Researcher: The target is Spermatogenesis-associated protein 20-like TRX domain-containing protein: MTNRLAREPSPYLRQHADNPVDWYPWGDEAFRKAREEDKPLFVSVGYATCHWCHVMERESFGDDEAAALLNDVCVPVKVDREERPDVDGLLMAVSQVMNGSGGWPLNVLLTPAGLPFFAATYLPKRDLRACLWS

The starting design is a 67-residue minibinder: NPVDLTGMSLDEANLVLAELMIAFYRARDLYTEEDYEDAIADFRDEAERNGFRLIYLGEGLYWLEEQ

Modelled complex:
Amino acid sequence: MTNRLAREPSPYLRQHADNPVDWYPWGDEAFRKAREEDKPLFVSVGYATCHWCHVMERESFGDDEAAALLNDVCVPVKVDREERPDVDGLLMAVSQVMNGSGGWPLNVLLTPAGLPFFAATYLPKRDLRACLWS
Amino acid sequence: NPVDLTGMSLDEANLVLAELMIAFYRARDLYTEEDYEDAIADFRDEAERNGFRLIYLGEGLYWLEEQ
């Protein structure tokens, strides 16, 4: 079973095509869904050779229960920093302002209007669930 | 008050931009969308005076590049 990332040119995005998470690439469709369903966007930024990105993918994004929660409460968006260095740069700046630090994987929550209100690097599954429950 | 980007690196200027967006979320009960767009227009003018260009990423999001 695959999601829409299977059709993306980025190898990093295609690595997530078999996740139970209903991933969107960065774009108008994701933001339209967020507005229509009145849900935040959960944006996760990484790259193909990032060790902790693969750990988070395996532990959380590949987990049926965590993915179901993600799909229910937000519009999940996956970003390859090598494909979109502009988006990576913006969200990294947000993390620096909010937390004084940044890194990959980078996870940011945005309102449907695009305003950031949460940023964190690697989140183990229990912390991800806690973030989404709030 | 007014944003001053004089002498900032590109990285420092983008942190100021990120802070602006976060501040508008935190104060969203006090400000309109028009207020946000006005603040962005002022920021664009200051960025241009300092050798930067403001790029629109969609849905209220912006990013700076060197001119």

How does it sit?

Modeller: Every structure and outcome here is predicted, and none is measured. The binder's first helix lies against the target helix spanning Leu90 to Met98, with binder Tyr25 reaching target Thr111, Leu115 and Phe117. The binder's strand residues Leu57, Leu61 and Trp63 gather around target Leu90, while its loop residue Glu59 meets target Phe31 and Arg35.

Researcher: What does the first step, E19W+I22F+L61N, do?

Modeller: It is computed to be unfavorable. Binder Glu19 and Ile22 originally meet the patch around target Val97, and Leu61 touches target Trp26, Leu90 and Gly114. The variant has no reliable placement, so the effects of added bulk and lost hydrophobicity cannot be separated.

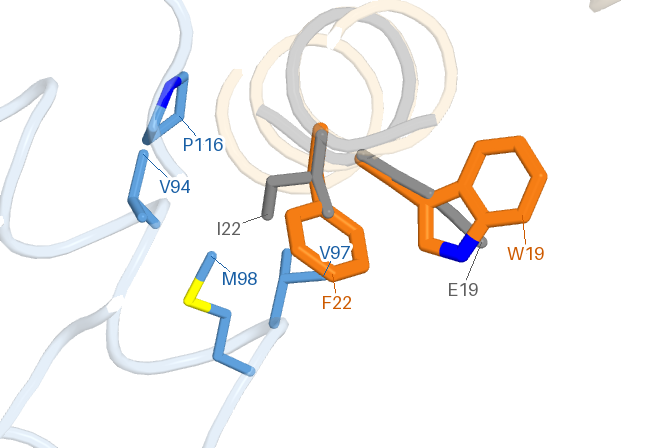
E19W and I22F are overlaid on the earlier pose near target Val94, Val97 and Met98, with old side chains gray, new ones orange and target residues blue. Dashes in these pictures mark polar contacts in a single prediction; the text goes by what most predictions agree on, which may be fewer bonds.

Researcher: And M21E?

Modeller: This mutation is computed to be unfavorable. Binder Met21 rests on target Leu90, and with glutamate the pose becomes uncertain. A charge probably suits that nonpolar spot poorly.

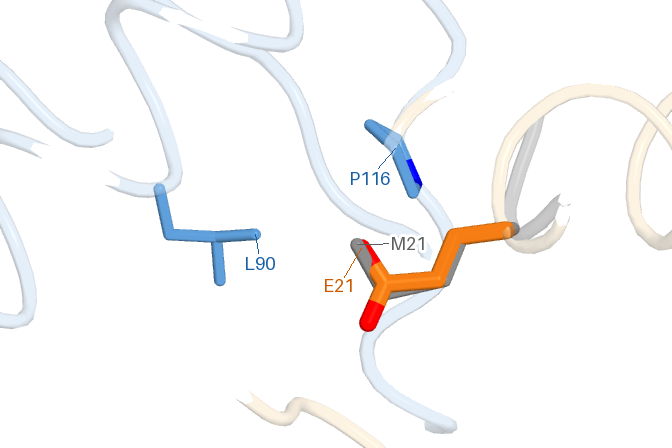
M21E is shown beside target Leu90 and Pro116.

Researcher: What about A18S+E59M+L61V?

Modeller: Together they are computed to be unfavorable. They alter the binder's small contact with target Ala93 and Val94, remove the charge paired with target Arg35, and shorten the side chain at target Trp26. No dependable pose emerges to show which matters.

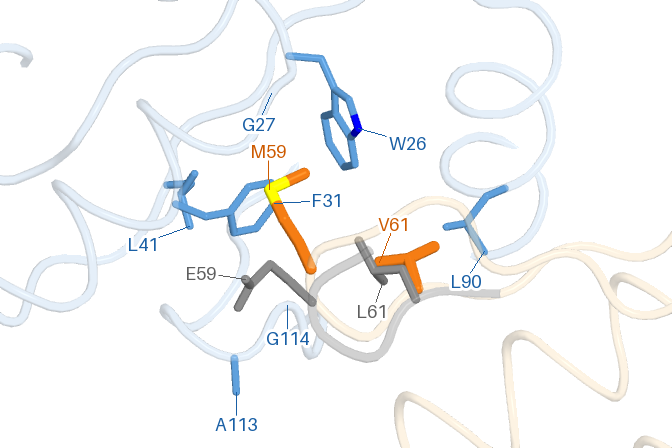
E59M and L61V are overlaid on the earlier pose near target Trp26, Phe31 and Leu90.

Researcher: How does E59P fare?

Modeller: It is computed to be strongly favorable and becomes the incumbent, the design that subsequent mutations build on. Proline gives up the salt bridge to target Arg35 but stays against Phe31. Binder Leu61 now also reaches Phe31, and Met21 reaches target Pro116, although Leu15 leaves target Gln96. Proline's restricted backbone may hold the loop in a shape that fits.

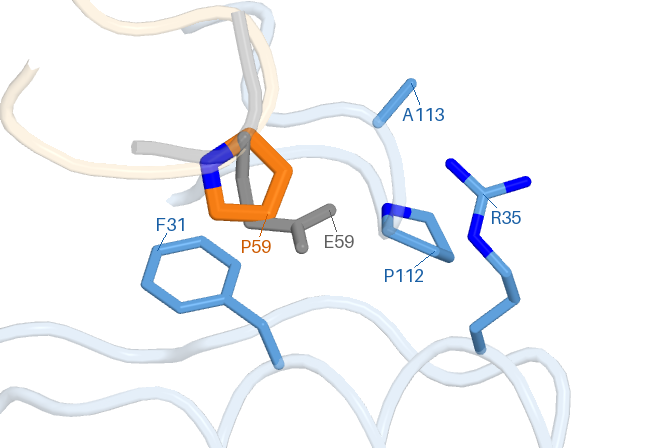
E59P is shown with target Phe31 and Arg35.

Researcher: What comes of E33Q+P59E+L61N?

Modeller: That step is computed to be strongly unfavorable. In the binder's second helix, Gln33 loses the salt bridge Glu33 makes to target Arg35, while the restored Glu59 pairs with that arginine but sits near the like charge of target Asp28. Binder Asn61 hydrogen-bonds to the backbone of target Gly114 and loses Phe31. Undoing the proline probably contributes.

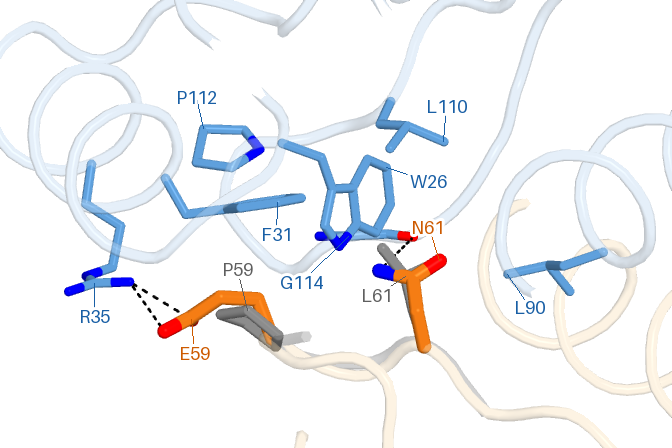
L61N and P59E appear among target Trp26, Phe31, Arg35 and Gly114.

Researcher: And L15S+I22Y+E33V?

Modeller: The combination is computed to be unfavorable. Binder Ser15 loses target Ala93, Tyr22 keeps target Val97 and Met98 but loses Val94, and Val33 gives up target Arg35 and Ala113. Any of these losses could matter.

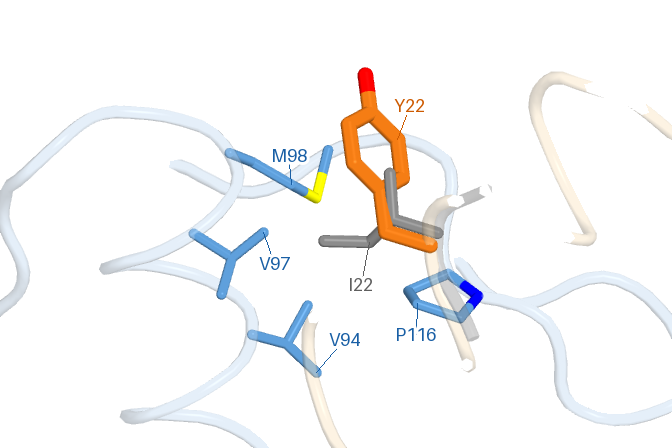
I22Y is shown against target Val94, Val97 and Met98.

Researcher: What happens with L57A?

Modeller: It is computed to be unfavorable. The binder strand keeps its backbone hydrogen bond to target Trp26, but alanine cannot reach target Asp86, Val87 and Leu90 as leucine does. Binder Met21 also leaves Leu90, so poorer coverage of this patch is the likely cost.

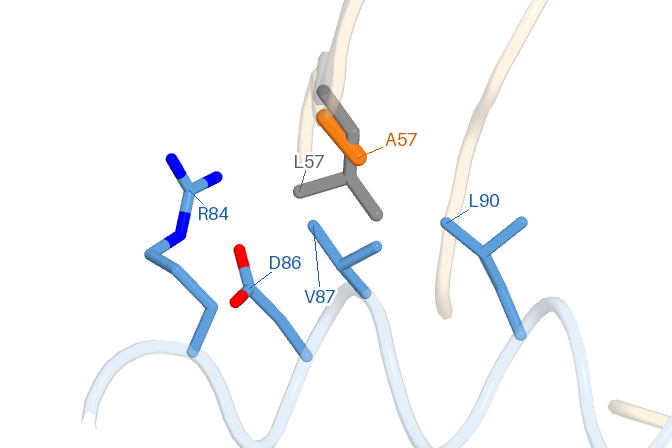
L57A is shown near target Asp86, Val87 and Leu90.

Researcher: How about A18I+P59T+W63L?

Modeller: This set is computed to be strongly unfavorable. In the incumbent, Ala18 fits against target Ala93 and Val94, Pro59 against target Phe31, and Trp63 across target Asp86, Gly89 and Leu90. Crowding at position 18 or a looser loop is plausible, but the variant cannot be placed with confidence.

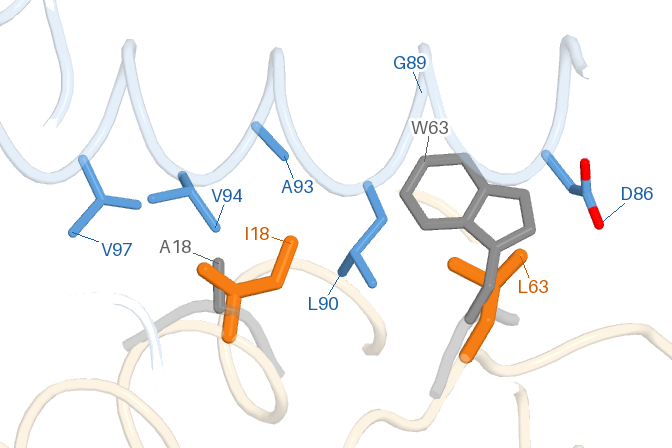
A18I and W63L appear along target Gly89, Leu90, Ala93 and Val94.

Researcher: What does L61E do?

Modeller: It is computed to be about neutral, so the incumbent keeps Leu61. Glutamate retains target Trp26, Leu90 and Gly114 and trades Phe31 for Leu110. Binder Gly60 gains a backbone hydrogen bond to target Ala113, and binder Phe24 replaces Tyr36 against target Leu115. These gains may offset binder Met21 leaving Leu90 and Glu33 losing its salt bridge.

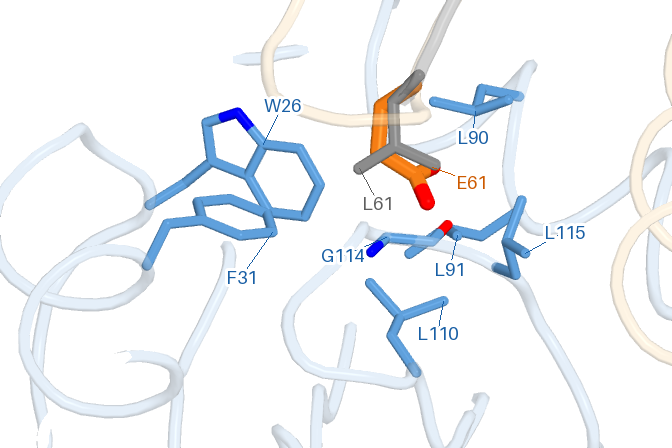
L61E is shown among target Trp26, Phe31, Leu90 and Leu110.

Researcher: And F24L?

Modeller: That mutation is computed to be strongly unfavorable. On the binder's first helix, leucine settles against target Leu115, which phenylalanine only grazes, while binder Glu33 loses its salt bridge. The neutral L61E loses that bridge too, so the contacts do not explain so large a drop.

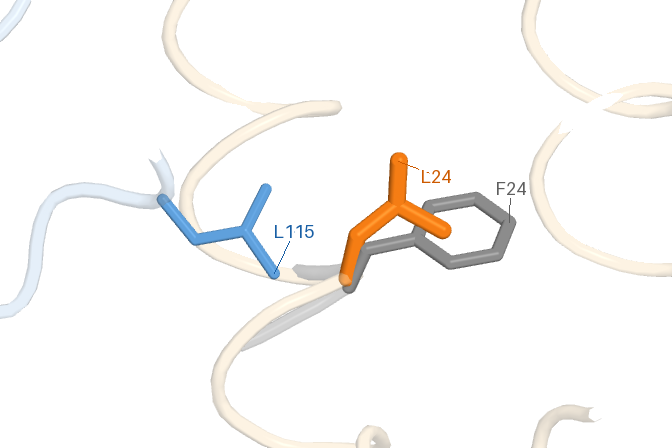
F24L is shown beside target Leu115.

Researcher: What about M21F+L57Y+L61T?

Modeller: The step is computed to be strongly unfavorable. Binder Phe21 loses target Leu90, Tyr57 loses target Val87, Leu90 and the hydrogen bond to Trp26, and Thr61 loses target Phe31 and Gly114. The rings may fit poorly around Leu90, though no single mutation can be blamed.

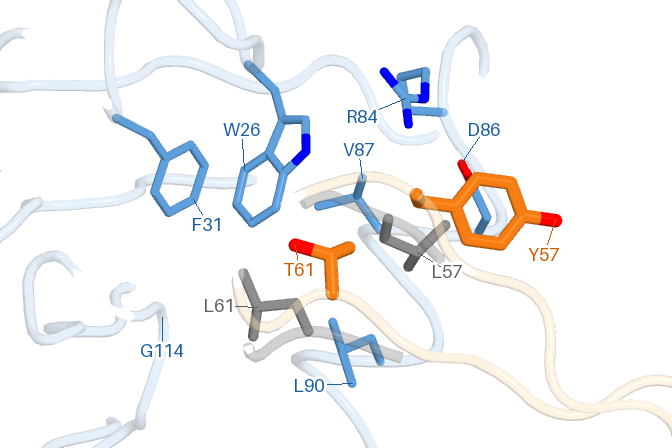
L61T and L57Y appear with target Trp26, Phe31, Asp86 and Leu90.

Researcher: How does P59M fare?

Modeller: Methionine there is computed to be strongly unfavorable. It keeps target Phe31 and adds Trp26, Leu41 and a backbone hydrogen bond to Gly114, but binder Leu61 loses Phe31 and Glu33 loses its salt bridge. Since glutamate also trails proline, loop shape seems to matter more than extra contacts.

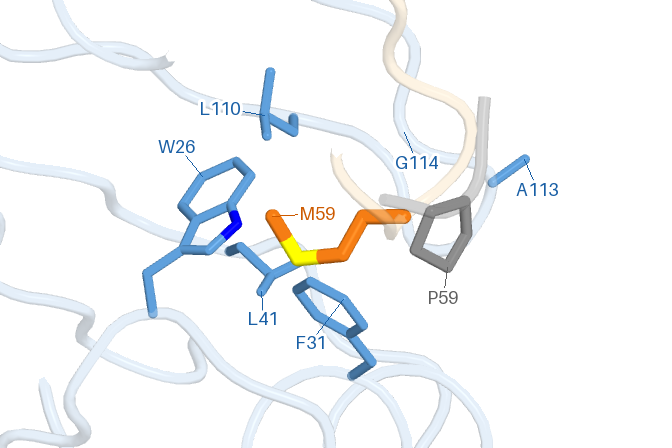
P59M is shown among target Trp26, Phe31, Leu41 and Gly114.

Researcher: And L57R?

Modeller: It is computed to be strongly unfavorable. Arginine forms a salt bridge with target Asp86 but abandons Val87 and Leu90, and binder Glu33 loses its own bridge. As with alanine, the loss of leucine's nonpolar contacts appears costly.

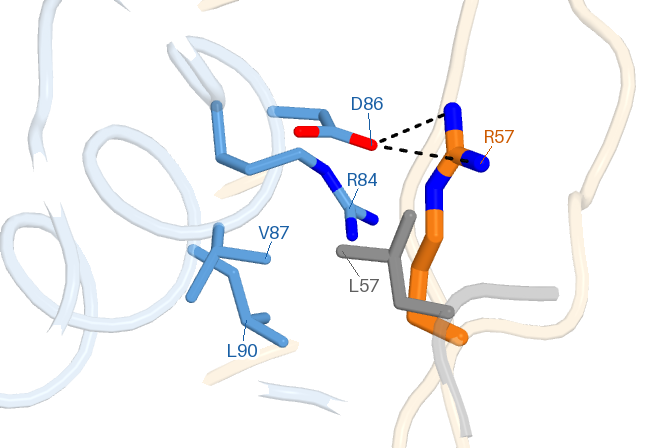
L57R is shown near target Asp86, Val87 and Leu90.

Researcher: What does I22F do alone?

Modeller: By itself it is computed to be unfavorable. Like tyrosine, phenylalanine touches target Val97 and Met98 but misses Val94. Binder Leu15 regains target Gln96, yet branched isoleucine apparently fits this surface better than a flat ring.

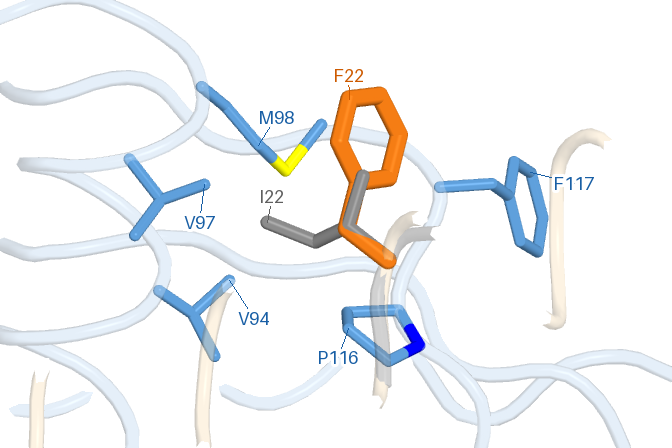
I22F is shown against target Val94, Val97 and Met98.

Researcher: What comes of W63R?

Modeller: This mutation is computed to be favorable and joins E59P in the incumbent. Arginine preserves tryptophan's contacts with target Asp86, Gly89 and Leu90 and adds a hydrogen bond to the Gly89 backbone. Its long stem can cover the surface while its tip donates that bond, which may explain the gain.

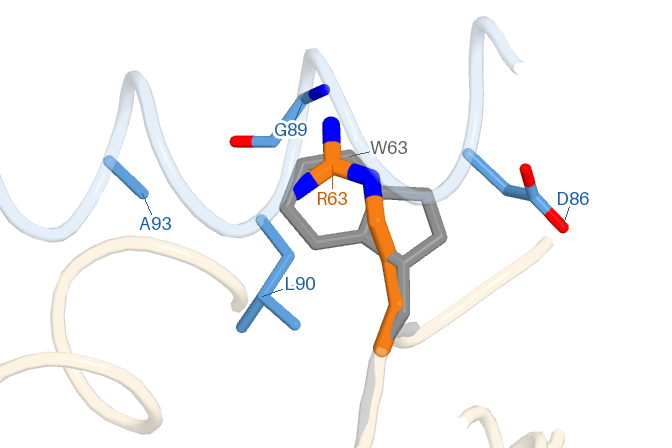
W63R is shown with target Asp86, Gly89 and Leu90.

Researcher: And E19R+M21A+Y62F?

Modeller: Together they are computed to be favorable, and all are kept. Binder Arg19 still lies on target Val97, Ala21 keeps target Pro116 but releases Leu90, and Phe62, like the tyrosine before it, only brushes Leu90. Binder Phe24 now settles on target Leu115, while Arg63 leaves target Asp86. The contacts do not single out a cause.

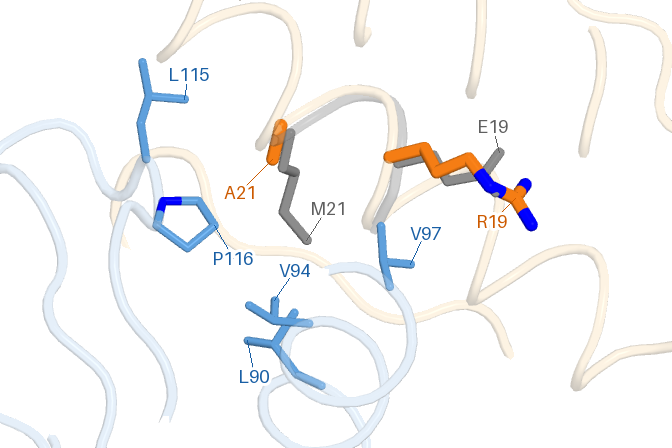
M21A and E19R appear near target Leu90, Val97 and Pro116.

Researcher: Which design is best overall?

Modeller: The one carrying E19R+M21A+E59P+Y62F+W63R, computed to be strongly favorable relative to the start: NPVDLTGMSLDEANLVLARLAIAFYRARDLYTEEDYEDAIADFRDEAERNGFRLIYLGPGLFRLEEQ

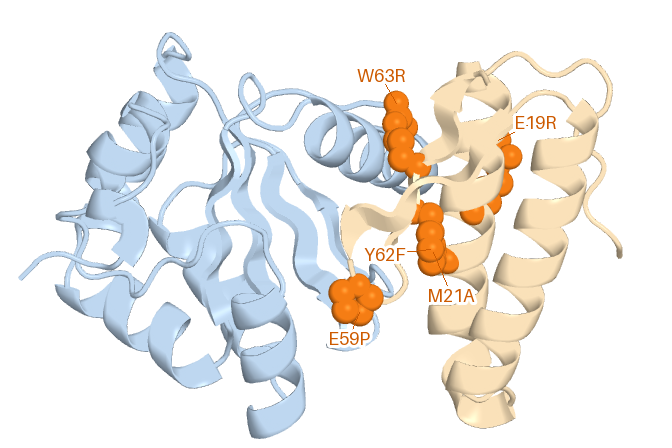
The final complex shows the target in pale blue and the binder in pale orange, with side chains that differ from the start as orange spheres.

Researcher: What does this target want from a binder?

Modeller: The predictions favor closely fitted, mostly nonpolar coverage. The clearest cases are binder Leu57 on target Val87 and Leu90, Ile22 on target Val94, Val97 and Met98, and proline in the loop at 59 beside target Phe31. They also favor phenylalanine over leucine at binder position 24, by target Leu115, and arginine at 63, hydrogen-bonded to target Gly89.

Binder position 61 accepts leucine or glutamate, while shorter side chains appear only in unfavorable combinations. Position 21 can be small, at least alongside Arg19 and Phe62. Binder Ala18, Tyr25 and Glu33 remain in the interface, though their individual worth is untested. The predictions argue against glutamate at 21, aromatic rings at 22, shortening Leu57, and trading Leu57 or Pro59 for a salt bridge or extra contacts.